Design review of a minibinder against a bacterial SnoaL-like domain-containing protein

Target sequence: MTTAIEEKNTAFVLDALDTLFNKKDYEKAAQFWSDAYVQHSRHVPAGRDGLFGLVRSLSDIRFEYDMVIAKDDFVWVHSRYTSSATPAAMIALDILRIEDGKLVEHWDVLQDEPTRSESAGGYPMFGNTFPDEQ

Starting binder: SALLEQPRYVRDELRELRAVMQSGGEEVVVVGEEGIRLALEQLKALYAFAKENYERMKDRITDPEEKKEMEEILAEAEELIKEAEKMLQ

Modelled complex:
Amino acid sequence: MTTAIEEKNTAFVLDALDTLFNKKDYEKAAQFWSDAYVQHSRHVPAGRDGLFGLVRSLSDIRFEYDMVIAKDDFVWVHSRYTSSATPAAMIALDILRIEDGKLVEHWDVLQDEPTRSESAGGYPMFGNTFPDEQ
Amino acid sequence: SALLEQPRYVRDELRELRAVMQSGGEEVVVVGEEGIRLALEQLKALYAFAKENYERMKDRITDPEEKKEMEEILAEAEELIKEAEKMLQ
Repeated sequence: MTTAIEEKNTAFVLDALDTLFNKKDYEKAAQFWSDAYVQHSRHVPAGRDGLFGLVRSLSDIRFEYDMVIAKDDFVWVHSRYTSSATPAAMIALDILRIEDGKLVEHWDVLQDEPTRSESAGGYPMFGNTFPDEQ
Repeated sequence: SALLEQPRYVRDELRELRAVMQSGGEEVVVVGEEGIRLALEQLKALYAFAKENYERMKDRITDPEEKKEMEEILAEAEELIKEAEKMLQ
């Protein structure tokens, strides 16, 4: 059962990710992320400035999602990130913690989006179609 | 080429960092030594990301000029990092 605060947290996280990755509105994005933000992801430099710096380095990056689960102060997003800088789209499980109305902490697990020939089971990791069939 | 955009960004930012560090104490004082060290650590992480992505895709790059340019950008970025680290000793 999703509570009202968990629904609010879901909308907040999705708005934050869209603002940063798709709109690249860094001034607005800074209002979502805490200045004490902690980043656990392997390739994202530390802090809010590190995250924003990574996104600036990826001018064509886009974010999309298809599944979101919220529990207590955490939001888990099943995401797809595309960029010319990577060999395939990155399929992510993004985990974000919210405290005092700000994004304060993030983890992820990532894998390259498989093509049909790379998929043992024959089902895409994201959406209903494989990337080489779109 | 779009795949070169992120590596070029990293190399260009490292060139700017070098320029700041080489301008002498005035610019170092304004930015602050801690700010320079933080910027370098962030650029090293972005370099590592660019290098890993290249290693994963290099056998799929069919244009030899694009592959050559990528390798040159990454080599320069690596040298700029080493130079910056030495300057901060």

All structures and effects described here were computed, and none was confirmed by experiment.

1. Gln22Glu with Leu46Ile was predicted to favor binding over the starting design. Binder position 22, in helix 1, had no steady contact in either form. In helix 2, the branched isoleucine kept leucine's nonpolar contacts with target Pro45 and Leu54 and also reached Gly53. Binder Gln6 gained a hydrogen bond to target Ser57, and Gln42 engaged target Ala46 and Gly50, while hydrogen bonds to target Ser84 and Ala85 and a contact with Leu58 disappeared. Neither mutation could be credited alone, and both entered the reference, the best design so far.

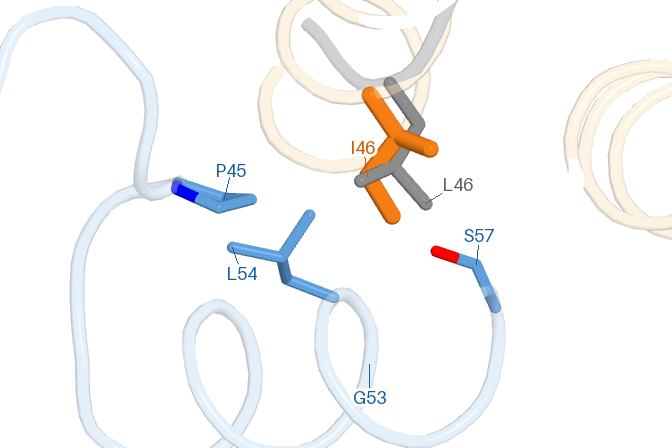
Leu46Ile beside target Pro45, Gly53, Leu54 and Ser57, with the old side chain in gray, the new one in orange and target residues in blue. The close-ups each come from a single predicted structure, whose polar contacts are dashed; the description keeps to bonds found in a majority of the models.

2. The complex bearing Pro7Ile and Ile46Met was predicted to be tighter than the reference. Methionine stayed against target Pro45 and Gly53 but gave up Leu54, and the Gln6 hydrogen bond was lost. Binder position 7 made no steady contact, but removing a proline can regularize a helix. That may explain why the start of helix 1 settled onto the target, with binder Ala2 against Ser84 and Ala85, and Leu3 against Ala85. Both mutations were kept.

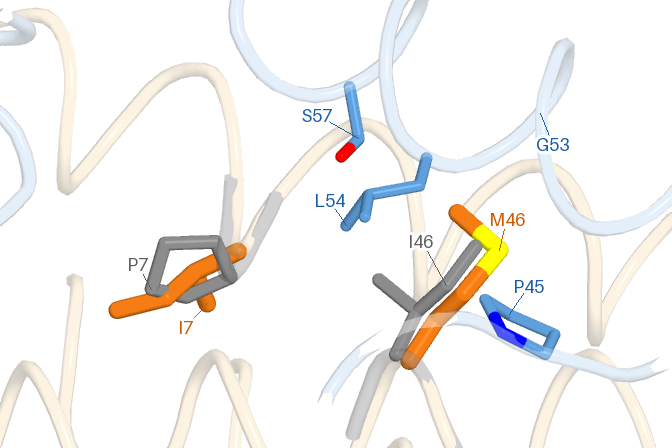
Ile46Met and Pro7Ile, shown with target Pro45, Gly53, Leu54 and Ser57.

3. By the model's reckoning, the Ala39Ser, Leu88Ser variant was a stronger binder than the reference. Neither position, in a loop and in helix 3 respectively, held a steady contact before or after. However, binder Val31 came to rest on target Arg56, while binder Glu34 met target Tyr26 and formed a salt bridge with that same arginine. The serines may have acted indirectly through the binder's conformation, and this variant became the reference.

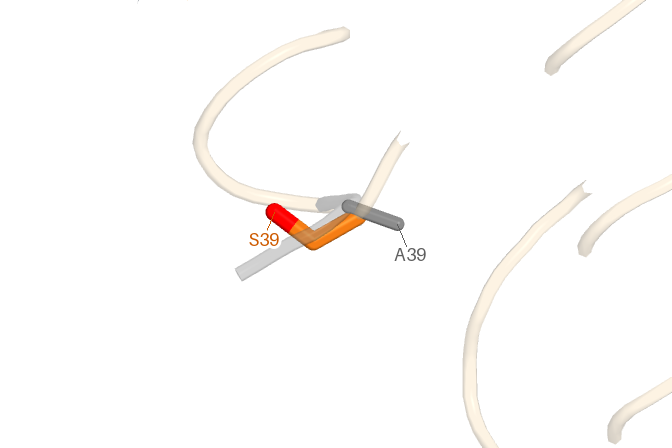
Ala39Ser, with no target residue near enough to draw.

4. Val10Ile with Ala75Lys had a neutral predicted effect on binding. These positions, in helices 1 and 3, remained without steady target contacts. Binder Gln6 regained its hydrogen bond to target Ser57, Met46 traded target Pro45 for Leu54, and Val31 left target Arg56. These shifts either balanced or mattered little, and the reference stood.

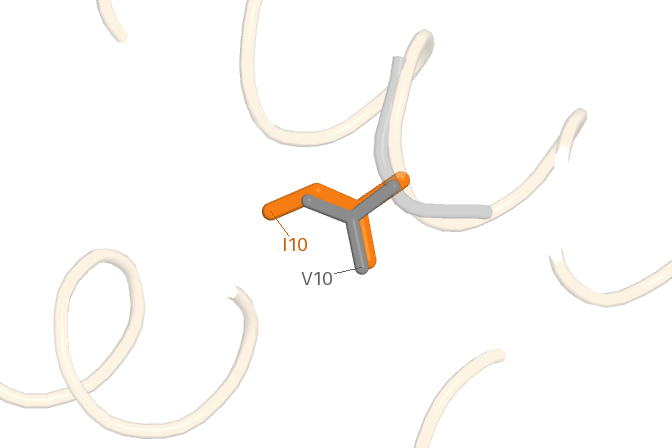
Val10Ile, with no target residue within drawing range.

5. With Tyr9His and Leu38Arg, the modelled complex was far looser than the reference. Histidine in helix 1 retained tyrosine's contacts with target Arg56 and Ser57. In strand 2, Leu38 had covered target Gly53, whereas arginine only grazed target Ala46 and Gly47. Binder Val31 and Glu34 also lost their contacts, including the salt bridge. A glycine in a helix exposes a shallow surface that plausibly suits leucine better than a long, charged side chain, although the smaller ring at position 9 may have contributed. Both mutations were dropped.

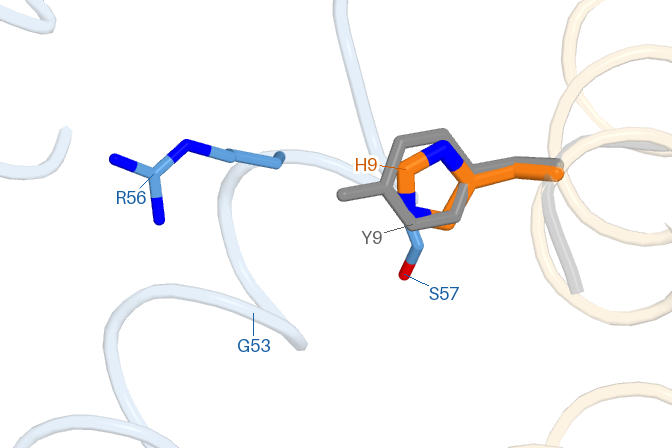
Tyr9His beside target Gly53, Arg56 and Ser57.

6. The model rated the Ser39Thr, Ala77Met variant about as good a binder as the reference. The added bulk, in the loop and in helix 3, produced no steady target contact and left the interface as it was. Neither mutation was retained.

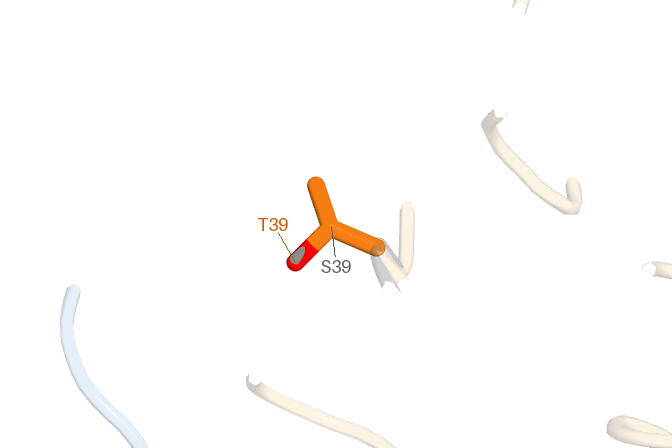
Ser39Thr, with no target residue close enough to show.

7. Leu38Arg with Arg60Tyr was predicted to be strongly unfavorable for binding. This time Arg38 stayed on target Gly53, and binder Gln6 picked up target Ser57. In helix 2, Arg60 had lain against target Pro87 and hydrogen-bonded to its backbone, and tyrosine did neither. Both variants containing Arg38 had now fallen sharply, suggesting that its charge or shape fitted poorly even when contact survived. The loss at position 60 was an equally possible cause here, and the pair was discarded.

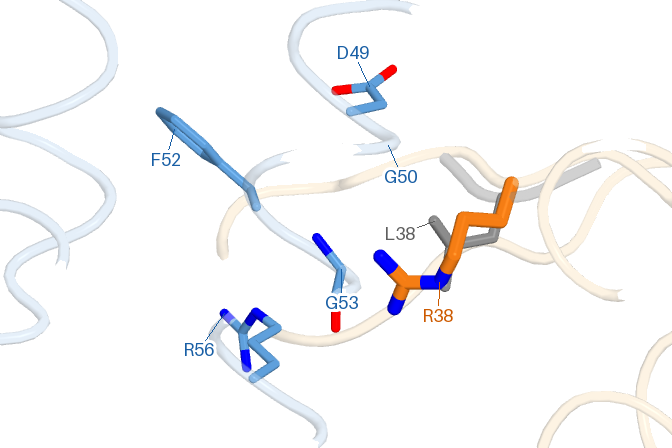
Leu38Arg beside target Asp49, Gly50, Phe52, Gly53 and Arg56.

8. The complex carrying Arg56Val and Arg60Met was expected to be looser than the reference. Both mutations removed a positive charge from binder helix 2. Val56 still touched target Pro87 but could not replace the salt bridge to Asp112, and Met60 lost both the contact with Pro87 and the bond to its backbone. Arginine probably suited this patch because its carbon chain could lie along the proline while its tip reached an oxygen. The reference kept both arginines.

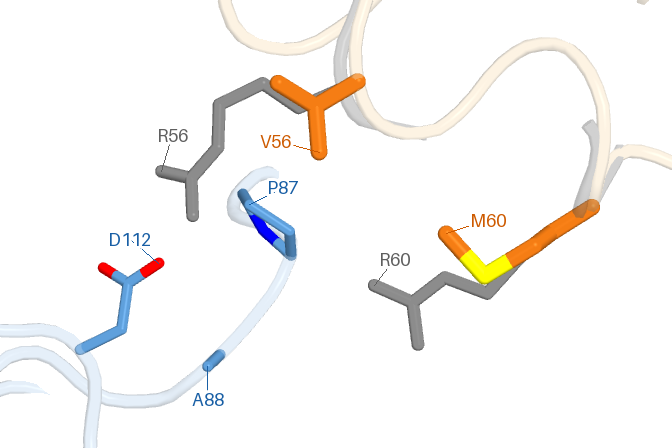
Arg56Val and Arg60Met near target Pro87, Ala88 and Asp112.

9. In the prediction, the Met46Leu, Met57Ile variant bound about as well as the reference. Binder Leu46 kept target Pro45 and Gly53 and added Leu54, while Ile57 covered target Thr86 and Pro87 as methionine had. Both helix 2 sites appeared to accept similarly sized nonpolar residues, so the earlier gains may have owed little to position 46. The methionines stayed.

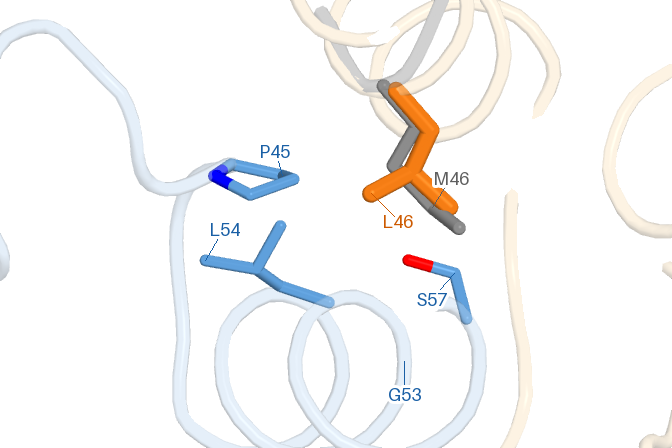
Met46Leu beside target Pro45, Gly53, Leu54 and Ser57.

10. Ala2Val with Arg37Lys was computed to be neutral for binding. At the binder's N-terminus, valine touched target Asp60 in place of Ser84 and Ala85. In strand 2, lysine preserved the hydrogen bond to target Asp49, as expected for a bond made by the binder's backbone. Binder Leu38 slipped off target Gly53 at no evident cost, suggesting that lost contact alone did not explain the Arg38 results. The reference was unchanged.

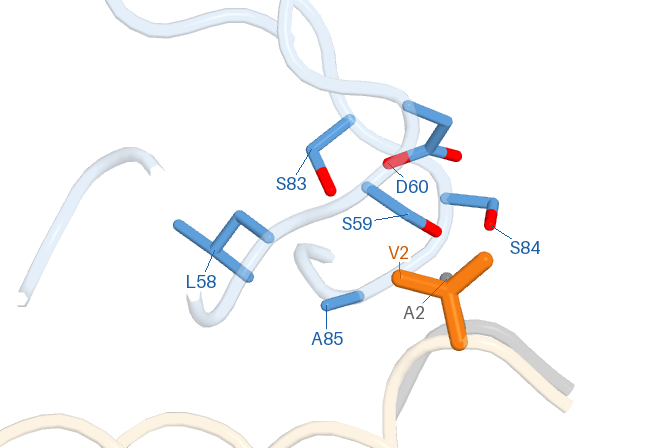
Ala2Val near target Leu58, Ser59, Asp60, Ser83, Ser84 and Ala85.

11. With Glu13Ala and Ala84Leu, the predicted complex was about as tight as the reference. Neither binder position, in helices 1 and 3, engaged the target steadily. Binder Ile36 took over from Val31 against target Arg56, and Leu38 again left Gly53, so the strands seemed to have some freedom in how they lay. The mutations were not carried forward.

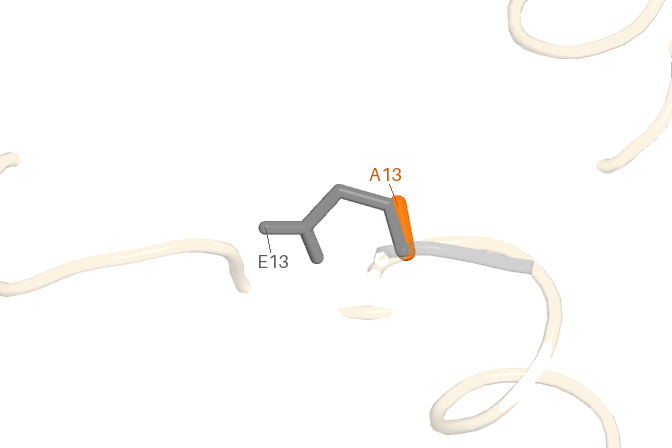
Glu13Ala, with no target residue near enough to appear.

12. The model placed the Met46Thr, Met57Lys variant level with the reference. The short threonine only brushed target Pro45, Leu54 and Ser57. Lysine kept methionine's contacts with target Thr86 and Pro87 and added a hydrogen bond to the backbone of target Ser84. Binder Gln6 also bonded to target Ser57, and Phe49 reached Thr86. Either these gains offset thinner packing or position 46 demanded little. The reference stood.

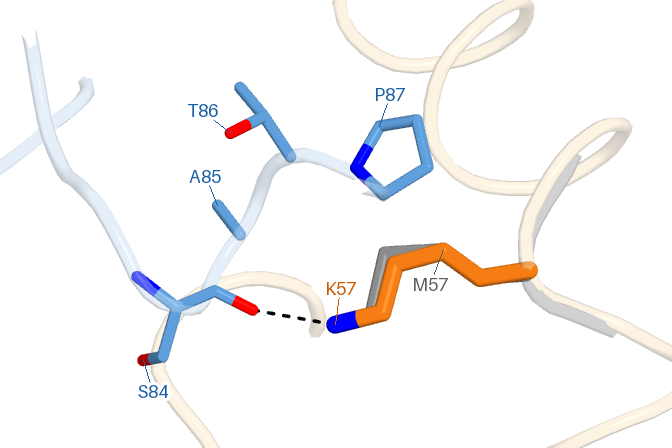
Met57Lys beside target Ser84, Ala85, Thr86 and Pro87.

13. Ile36Ala with Gln42Asn made little difference to predicted binding. Shortening the strand 2 residue gave up target Tyr26 and Phe52, leaving only Asp49. In helix 2, asparagine lost target Gly50 but kept Pro45 and the hydrogen bond to the Ala46 backbone, which either amide could supply. Binder Gln6 touched target Ser57, and Glu33 approached the like-charged target Glu27. The contacts did not explain why these losses cost so little. Neither mutation was adopted.

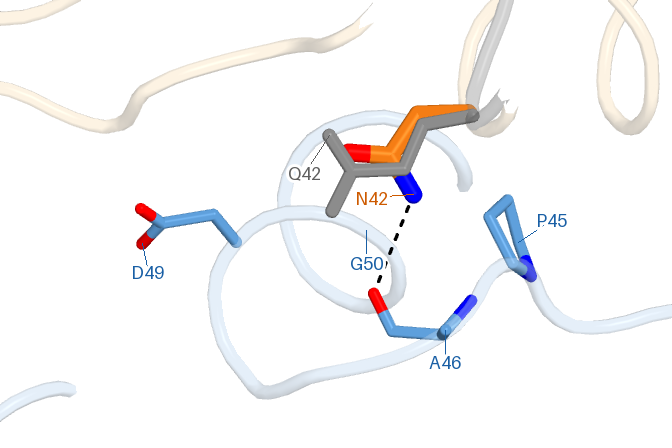
Gln42Asn beside target Pro45, Ala46, Asp49 and Gly50.

14. The complex with Ala45Asn and Met57Phe was modelled as looser than the reference. Binder Asn45 remained against target Pro45, though neighboring Met46 lost that contact. Phe57 added target Ala85 to Thr86 and Pro87. A polar amide may have suited the proline ring less than alanine did, or the rigid phenyl group may have fitted poorly where methionine, isoleucine and lysine had been tolerated. The causes could not be separated, and both mutations were dropped.

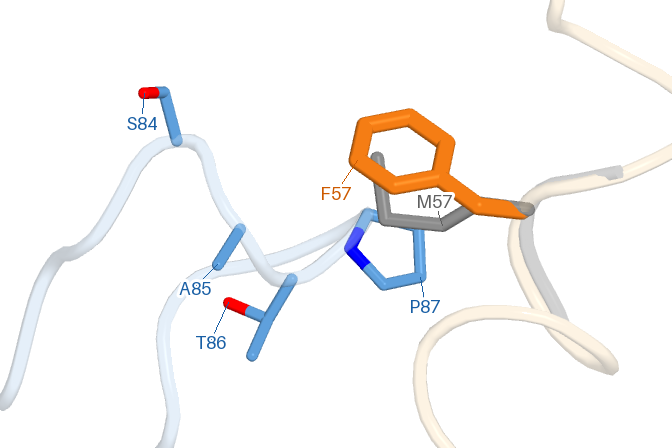
Met57Phe beside target Ser84, Ala85, Thr86 and Pro87.

15. By the model's estimate, the Glu22Gln, Val28Glu variant matched the reference. It moved a negative charge from helix 1 to a binder loop, with no steady target contact at either site. Restoring Gln22 without apparent penalty suggested that the glutamate was not essential, but it stayed in the reference.

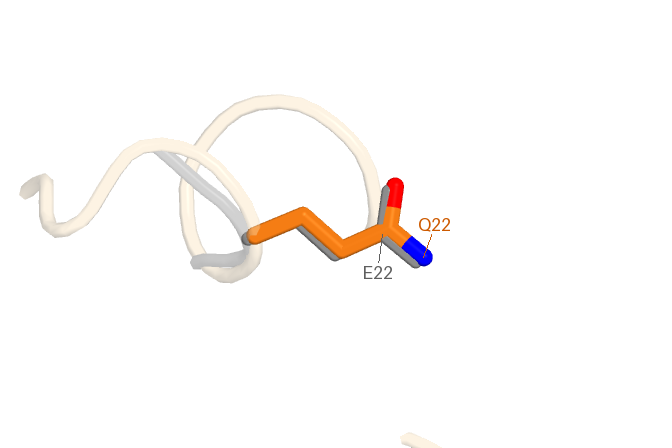
Glu22Gln, with no target residue close enough to draw.

16. Ala2Leu with Arg56Trp was very unfavorable for predicted binding. Leucine kept target Ser84 and Ala85 and added Asp60, but nearby binder Glu5 lost its hydrogen bond to target Ser59. Tryptophan, like valine earlier, retained target Pro87 and forfeited the Asp112 salt bridge. That shared loss pointed to a need for positive charge at binder position 56, although the bulk of either new residue could have deepened the drop. The variant was discarded.

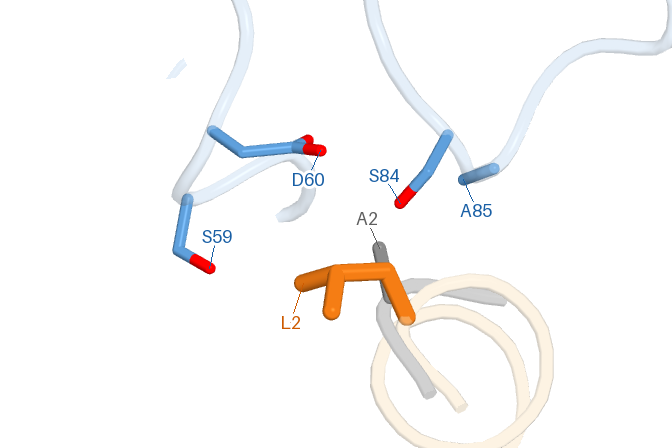
Ala2Leu beside target Ser59, Asp60, Ser84 and Ala85.

17. With Ala2Asn and Gly35Leu, the complex was predicted to be looser than the reference. Asn2 left target Ala85 but hydrogen-bonded to Asp60 and Ser84. Binder Gln6 reached Ala85, and Met46 lost target Pro45. In the loop before strand 2, Gly35 had lightly touched target Asp49, whereas leucine made no steady contact. The loop may have needed glycine's backbone freedom, or the new hydrogen bonds may not have repaid the loss of bound water. Neither mutation was kept.

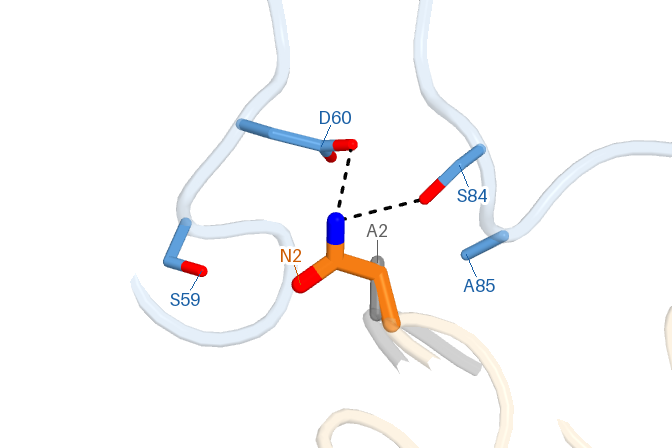
Ala2Asn beside target Ser59, Asp60, Ser84 and Ala85.

18. The model judged the Glu41Lys, Met46Leu variant as good a binder as the reference. The charge reversal in helix 2 involved no steady target contact. Leu46 again added target Leu54 to Pro45 and Gly53 without a net gain, supporting the view that leucine and methionine were interchangeable there. The reference remained in place.

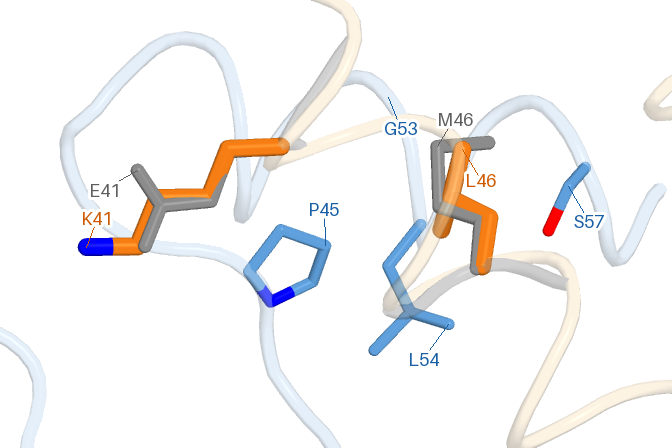
Met46Leu and Glu41Lys, shown with target Pro45, Gly53, Leu54 and Ser57.

The best design was variant 3, which differed from the start by Pro7Ile, Gln22Glu, Ala39Ser, Leu46Met and Leu88Ser. It was predicted to bind far better than the start, with a confidently modelled interface. Of these positions only 46 steadily touched the target, so much of the gain was probably indirect.

Final binder: SALLEQIRYVRDELRELRAVMESGGEEVVVVGEEGIRLSLEQLKAMYAFAKENYERMKDRITDPEEKKEMEEILAEAEELIKEAEKMSQ

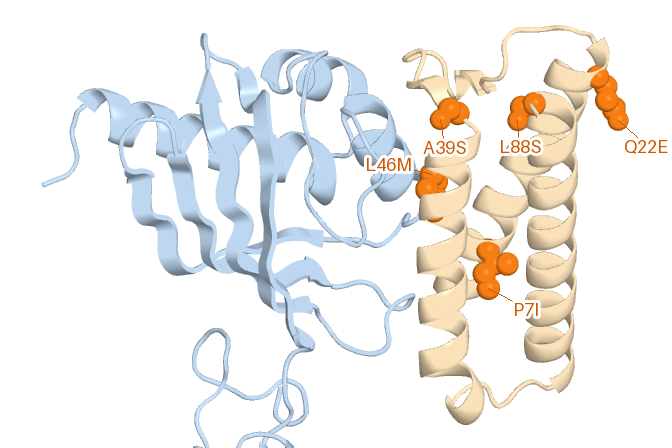
The whole final complex, with the target in pale blue, the binder in pale orange and side chains that differ from the start as orange spheres.

The predictions favored arginines at binder positions 56 and 60, both lying along target Pro87, the first paired with Asp112 and the second bonded to the proline's backbone. The rest of helix 2 supplied alanine at 45 against target Pro45, methionine or leucine at 46 over Pro45 and Gly53, a nonaromatic chain at 57 on Thr86 and Pro87, and an amide at 42 for the Ala46 backbone. Binder Phe49, against target His43, Leu54 and Met90, and Glu52, paired with target Arg42, were never varied.

Outside that helix, the favored design had Leu38 over target Gly53, acidic Glu34 and aromatic Tyr9 at target Arg56, a backbone bond from position 37 to target Asp49, a small residue at position 2 and no proline at 7. The predictions argued most consistently against arginine at 38 and against removing either helix 2 arginine, and more tentatively against His9, Leu35, Asn45, Phe57, and leucine or asparagine at 2. Because every mutation came paired, these preferences remained inferences, and extra contacts alone did not reliably improve predicted binding.